# Shaping a minibinder for a YhcG N-terminal domain-containing protein

The target is a YhcG N-terminal domain-containing protein from the PVC group.

Target sequence: MQKPKKTTKTVSSPSQASYVKFVTHLKLKIRSAQFKAALAVNRELIRLYWEIGKEILDRQQKDGWGTSVIERISKDIQNEFPGIEGFSRSNLFRMKTFYLSYEKVAQAVRQLEDLPVFNIPWGQNIAIFEGVKTLEERL

Starting binder: GLVEQDEQIDRAVRQLRNPEQFRRFAEASIEFSVELARVGRRFLEGFDSGDLEEAERRWERIEDLFRRFLRVVRRIAQ

Modelled complex:
């Protein structure tokens, strides 16, 4: 009696070697996609903070904007993007400090993202440029 | 890298207190970042199903890099 078309050639369990190879390939595919996405997200965030810090500094130097403008910028950003994280007054100051810490070194690279700090999460970057700055101030 | 290891690194970084610890962390972080870019690029470039052993070895190098960095940061925080 005919049966529904069945996968006779696929009914048997895959060999252990074939299964392991297939699953290994899937795991590597997932890791590759996740790793690439994480690097890209981090680089875009660090680039944004660099550019904001540079723009704030430029306005303060060229247009005489005082430090109180940073608080207003923070408020206006948070009003436009309710619930947004990362745009407190203190973090905007950190973006400026980040730019200042690396602006000269950035002139020596072909692409901004070639700087190692663009592969470092923001919280760890803060520890670097605030920690080193404090030490230099002592010396 | 690995979510759990990233969280452990962040936890250790929050324990840093004095200027010497931050200087050592900065140096270690830069070295880690340079190696991560190099090893990560090799992993991303060499991926295909025909050479799974090499791809696994390159991923293991990434995992080892994170584990070594975590150990270094914990040592600095002590």
């Amino acid at each position: 009696m005919q049966k529904p078309k069945k996968t006779t050639k696929t009914v048997s369990s895959p060999s252990q070697a074939s299964y392991v190879k297939f699953v290994t390939h899937l795991k590597l595919k997932i890791r590759s996609a996740q790793f690439k996405a994480a690097l890209a997200v981090n680089r875009e965030l660090i680039r944004l903070y660099w550019e904001i810090g540079k723009e704030i500094l430029d306005r303060q130097q060229k247009d005489g904007w005082g430090t109180s403008v940073i608080e207003r910028i923070s408020k206006d950003i948070q009003n436009e993007f309710p619930g947004i994280e990362g745009f407190s007054r203190s973090n905007l100051f950190r973006m400026k400090t980040f730019y200042l810490s690396y602006e000269k070194v950035a002139q020596a690279v072909r692409q901004l993202e070639d700087l190692p700090v663009f592969n470092i999460p923001w919280g760890q970057n803060i520890a670097i440029f605030e920690g080193v700055k404090t030490l230099e101030e002592r010396l | 890298g690995l979510v759990e290891q990233d969280e452990q690194i962040d936890r250790a970084v929050r324990q840093l207190r004095n200027p010497e610890q931050f200087r050592r962390f900065a140096e270690a972080s830069i070295e880690f970042s340079v190696e991560l870019a190099r090893v990560g690029r090799r992993f991303l470039e060499g991926f295909d199903s025909g050479d799974l052993e090499e791809a696994e070895r390159r991923w293991e190098r990434i995992e080892d890099l994170f584990r070594r960095f975590l150990r270094v940061v914990r040592r600095i925080a002590q």

All structures and outcomes here are computed, not measured.

## Trial 1: V3Y

Binder V3, in a loop ahead of helix 1, has no steady contact with the target. With tyrosine there, predicted affinity rises, and V3Y joins the running best. The ring only grazes target A38, so the contacts do little to explain the gain.

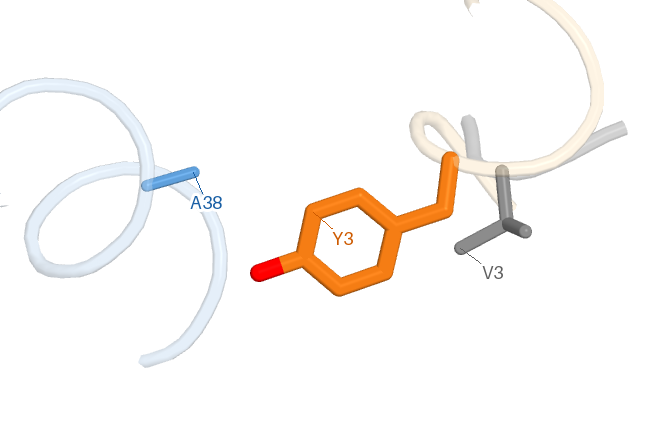
V3Y near target A38, with the old side chain gray, the new one orange and target residues blue. These views use one predicted model apiece and draw its polar contacts as dashes; some don't hold up in repeat predictions, and the text doesn't count them.

## Trial 2: F47Y/W59Q

Binder F47, in a loop, rests against target H25, L28 and K29, while W59 on helix 3 covers target R31 and F35. Computed binding goes down sharply, and no reliable pose emerges. Both mutations add polarity, which probably suits a site containing leucine and phenylalanine poorly.

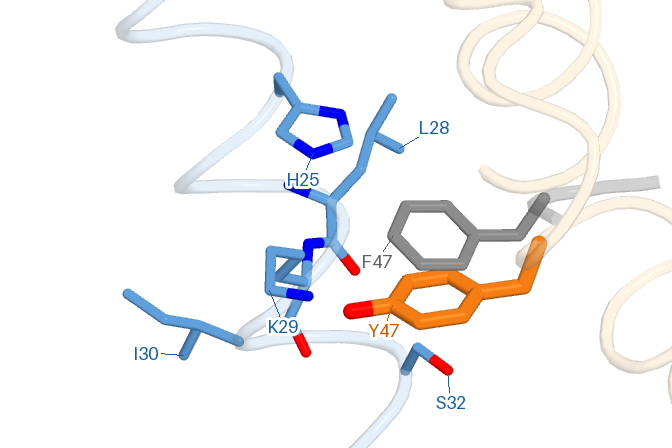
F47Y, laid onto the earlier design's pose, with target H25, L28 and K29.

## Trial 3: F43L/L44V

On binder helix 2, F43 meets target L28 and S32, and L44 meets target S32 and F35. The pair is strongly disfavored by the calculation. L43 keeps only S32, and V44 merely brushes target K36. The smaller side chains seem unable to reach the hydrophobic partners.

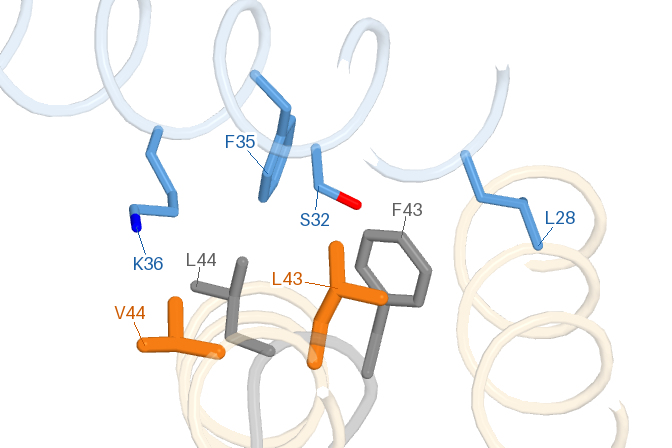
F43L/L44V with target L28, S32, F35 and K36.

## Trial 4: D10Y/E56Y

Binder D10 on helix 1 hydrogen-bonds to target Q124, and E56 on helix 3 lies against target T24 and L28. Predicted affinity falls steeply. Y10 makes no lasting contact, while Y56 keeps L28 and reaches target M1 and Q2. Contacts with a possibly mobile chain end may be worth little.

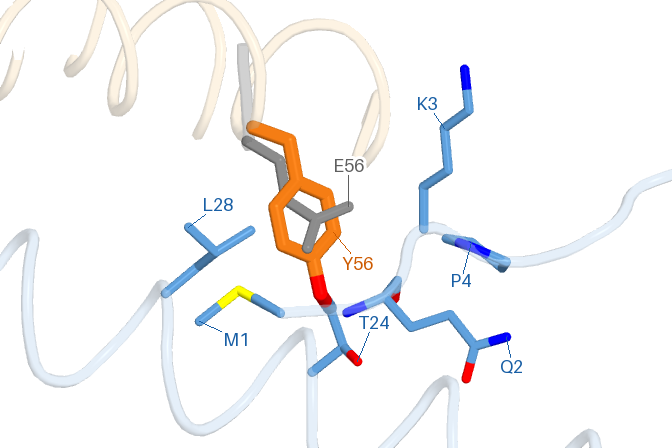
E56Y with target M1, Q2, T24 and L28.

## Trial 5: L36F/L44F

Both binder leucines touch target F35, and L44 also touches target S32. Two phenylalanines are predicted to diminish binding greatly, leaving the pose uncertain. The chemistry stays hydrophobic, so crowding by one or both rings is a plausible cause.

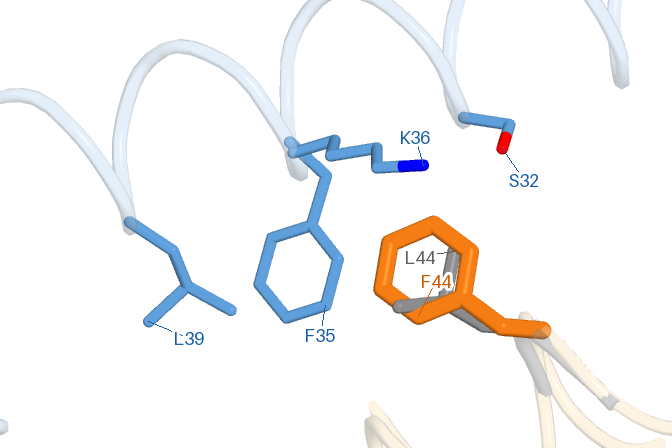
L44F with target S32, F35, K36 and L39.

## Trial 6: E7R/F22R

Binder E7 has no steady target partner, whereas F22 on helix 2 lies over target A127 and G131. Computed binding goes far down. R7 finds no partner either, and R22 retains only G131. Alanine and glycine likely offer a better surface for a flat ring than for a charged chain.

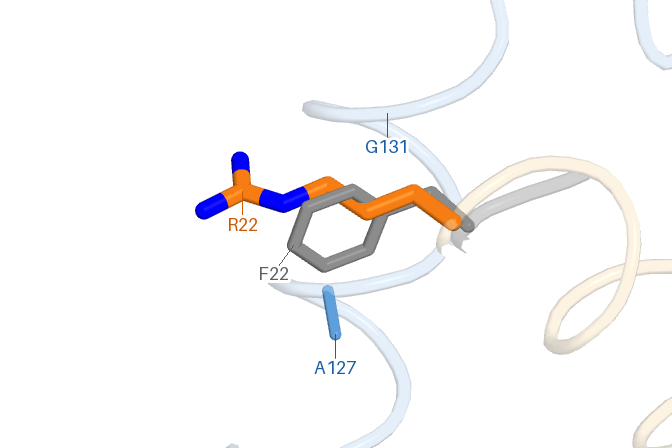
F22R with target A127 and G131.

## Trial 7: D10E/P19V

Binder D10 bonds to target Q124, and P19 on helix 2 sits against target L135 and R138. Predicted affinity falls. E10 preserves the hydrogen bond, but V19 loses both contacts. The proline is the likelier loss, though neither mutation is tested alone.

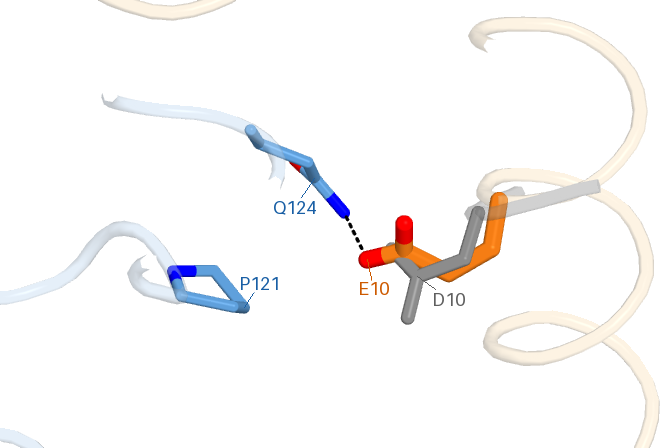
D10E with target P121 and Q124.

## Trial 8: V34R/R71E

Binder V34 on helix 2 touches target P116, while R71 on helix 3 has no stable target contact. The calculation favors the pair, and both enter the running best. R34 still meets P116, and E71 stays unengaged. No new contact explains the gain, although longer-range electrostatics could contribute.

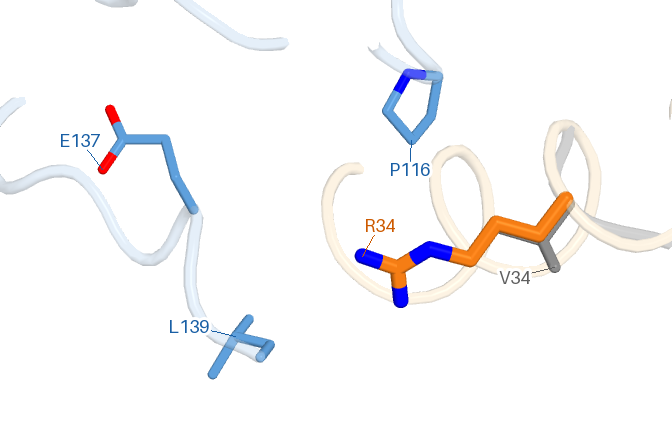
V34R with target P116, E137 and L139.

## Trial 9: I9S/V13F

On binder helix 1, I9 grazes target Q124 and V13 grazes target A127. Predicted affinity drops heavily. F13 spreads across target G123, Q124 and A127, but binder D10 loses its hydrogen bond. The ring may displace the helix, or serine may weaken the binder's own packing.

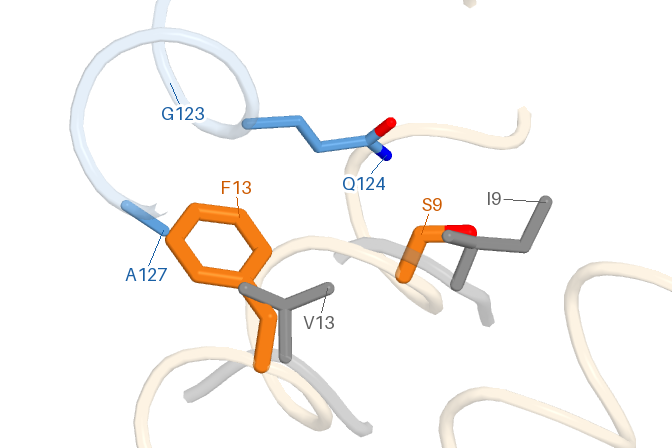
V13F/I9S with target G123, Q124 and A127.

## Trial 10: F22K/S33Q

Binder F22 covers target A127 and G131. S33 on helix 2 touches target P116 and I120 and hydrogen-bonds to the P116 backbone. These mutations are predicted to diminish binding severely. K22 keeps only G131, as arginine did. Q33 meets target N119 and I120 but leaves P116, as does binder R34. Both the missing ring and the longer side chain at 33 could matter.

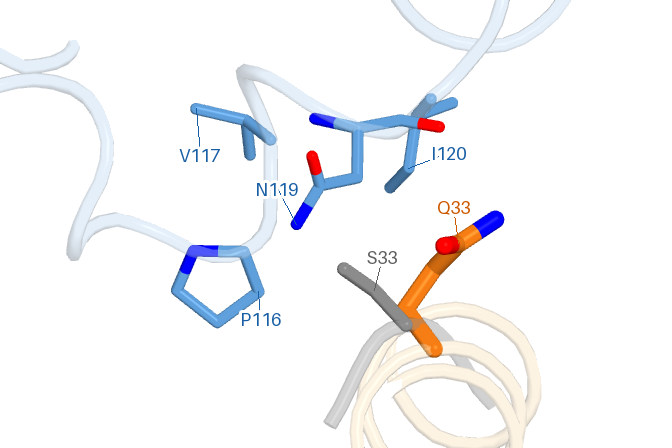
S33Q with target P116, N119 and I120.

## Trial 11: S33G/F69Y

Binder S33 bonds to the backbone of target P116, and F69 on helix 3 just reaches target Q124. Computed binding goes up, and the running best takes both mutations.

The G33 backbone hydrogen-bonds to target N119, and Y69 bonds to Q124, which binder D10 releases. Binder L2 gains target A38, while Y3 gains target N42 and a bond to the N119 backbone. Glycine may allow a closer approach and the tyrosine hydroxyl supplies a polar partner, but their contributions cannot be separated.

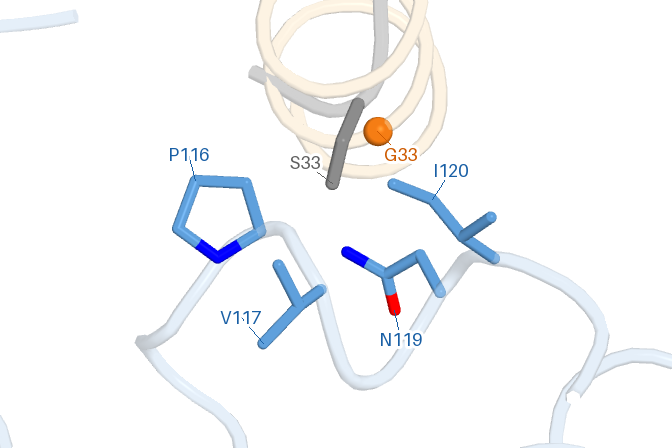
S33G with target P116, N119 and I120.

## Trial 12: S29Y/G40M

On binder helix 2, S29 touches target I128 and G40 skims target F35. The calculation strongly disfavors the pair and cannot place the binder with confidence. At least one of these small residues probably occupies a space too tight for bulk.

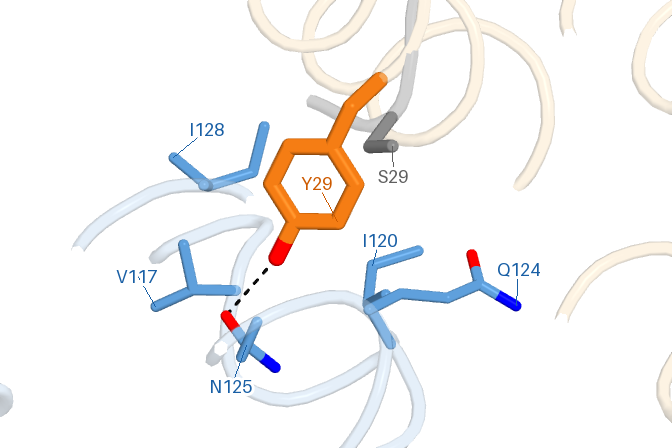
S29Y with target I120, Q124 and I128.

## Trial 13: G33E/L44V

Binder G33 bonds through its backbone to target N119, and L44 contacts target S32, F35 and K36. Predicted affinity falls. E33 bonds to N119 and touches target P116 and I120, yet binder L2 and Y3 lose packing contacts, and V44 keeps only K36. Glutamate may hold the surfaces apart, while valine again seems too short.

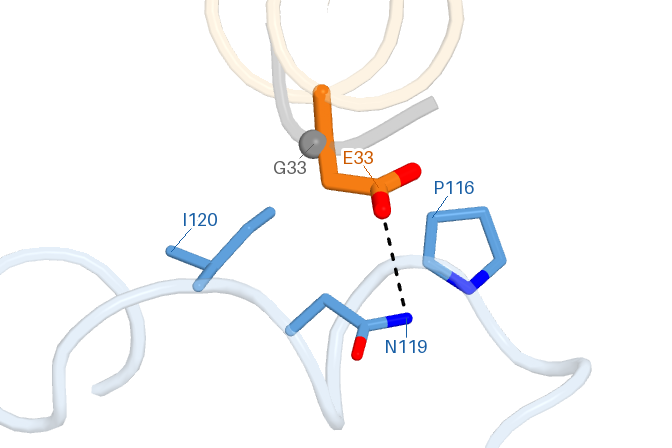
G33E with target P116, N119 and I120.

## Trial 14: F25D/S49E

Binder F25 on helix 2 spans target Q124, A127 and I128, and the loop residue S49 lightly touches target K21. Computed binding goes down a long way, and the pose shifts. D25 has no steady contact, while E49 meets target K21 and H25. A new salt bridge between binder R11 and target E130 apparently cannot replace the ring's hydrophobic packing.

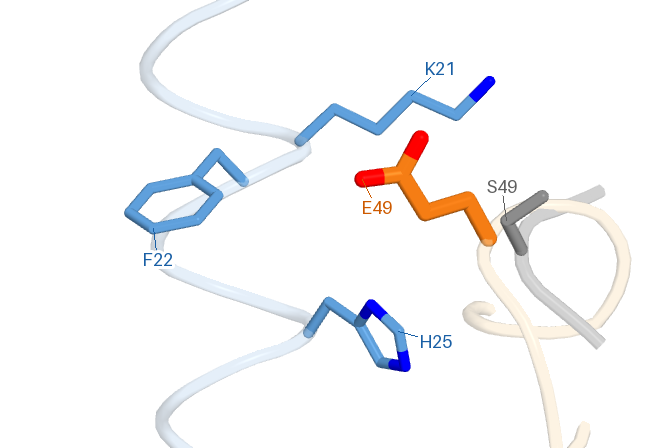
S49E with target K21, F22 and H25.

## Trial 15: A26K/S29I

Binder A26 and S29, a helical turn apart, both contact target I128. The result is a large fall in predicted affinity. Both new residues still touch I128, and I29 adds target I120 and Q124, but binder F25 loses Q124. As in trial 12, extra bulk may spoil a close fit.

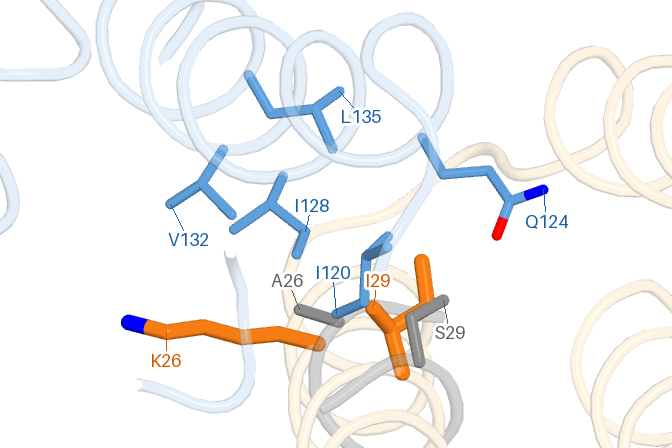
A26K/S29I with target I120, Q124 and I128.

## Trial 16: I30L/E56D

Binder I30 on helix 2 contacts target P116 and L139, and E56 contacts target T24 and L28. Computed binding is essentially unchanged, and the running best stays. L30 keeps L139 and D56 keeps L28, suggesting that these conservative changes preserve enough of the fit.

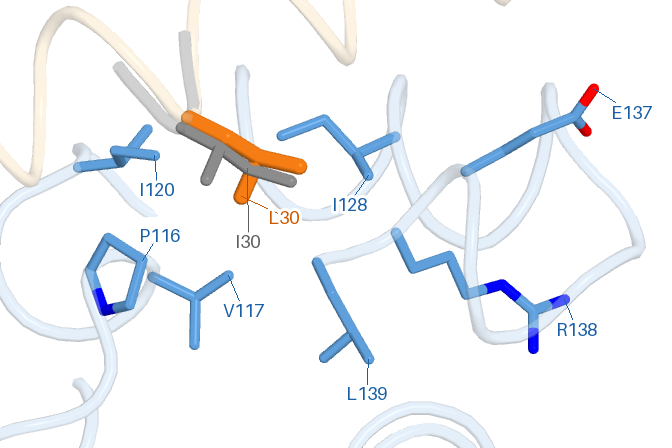
I30L with target P116 and L139.

## Trial 17: E56A

Binder E56, against target T24 and L28, is now mutated alone. Predicted affinity holds about level, and the mutation is not carried forward. A56 scarcely reaches L28, so the glutamate's contacts appear dispensable.

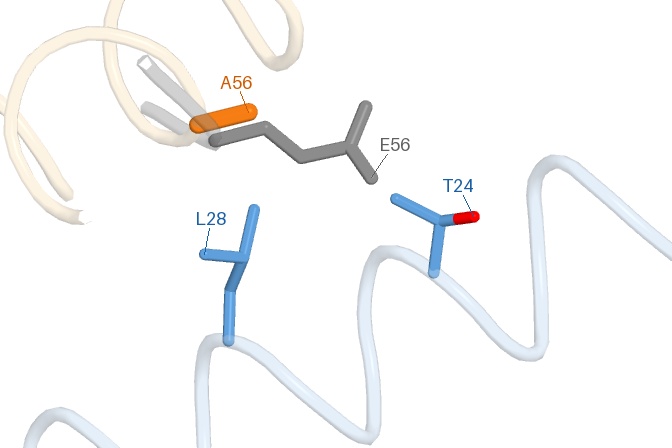
E56A with target T24 and L28.

## What the target wants from a binder

The best design, from trial 11, carries V3Y/S33G/V34R/F69Y/R71E. It has a confidently modelled interface and is predicted to bind far better than the start.

Final binder: GLYEQDEQIDRAVRQLRNPEQFRRFAEASIEFGRELARVGRRFLEGFDSGDLEEAERRWERIEDLFRRYLEVVRRIAQ

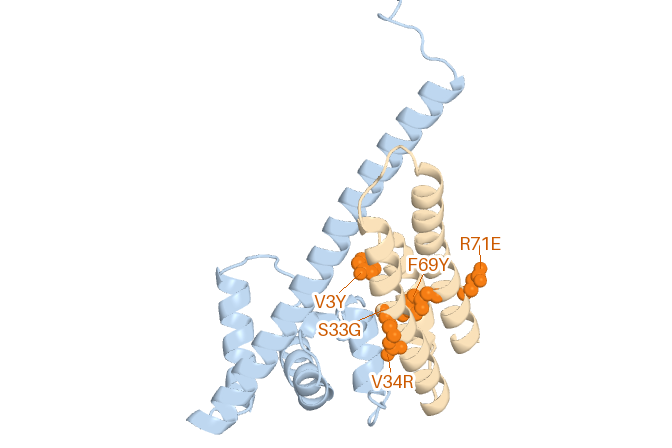
The final complex, with the target pale blue, the binder pale orange and mutated side chains as orange spheres.

The predictions favor hydrophobic cover for two target patches. Around target L28 and F35, they favor binder F43, F47 and W59, with leucines at 36 and 44. Around target A127, I128 and G131, they favor binder F22 and F25, alongside small residues at 26 and 29.

Between the patches, the favored design places binder G33 and Y3 at target N119, R34 against target P116, and D6 and Y69 in hydrogen bonds with target Q124. Binder position 56 tolerates a smaller side chain.

The predictions argue against charge in place of the aromatic rings, either shrinking or enlarging L44, and bulk at 26, 29, 33 or 40. Most of this evidence comes from paired mutations, so it supports the overall pattern more firmly than any single position.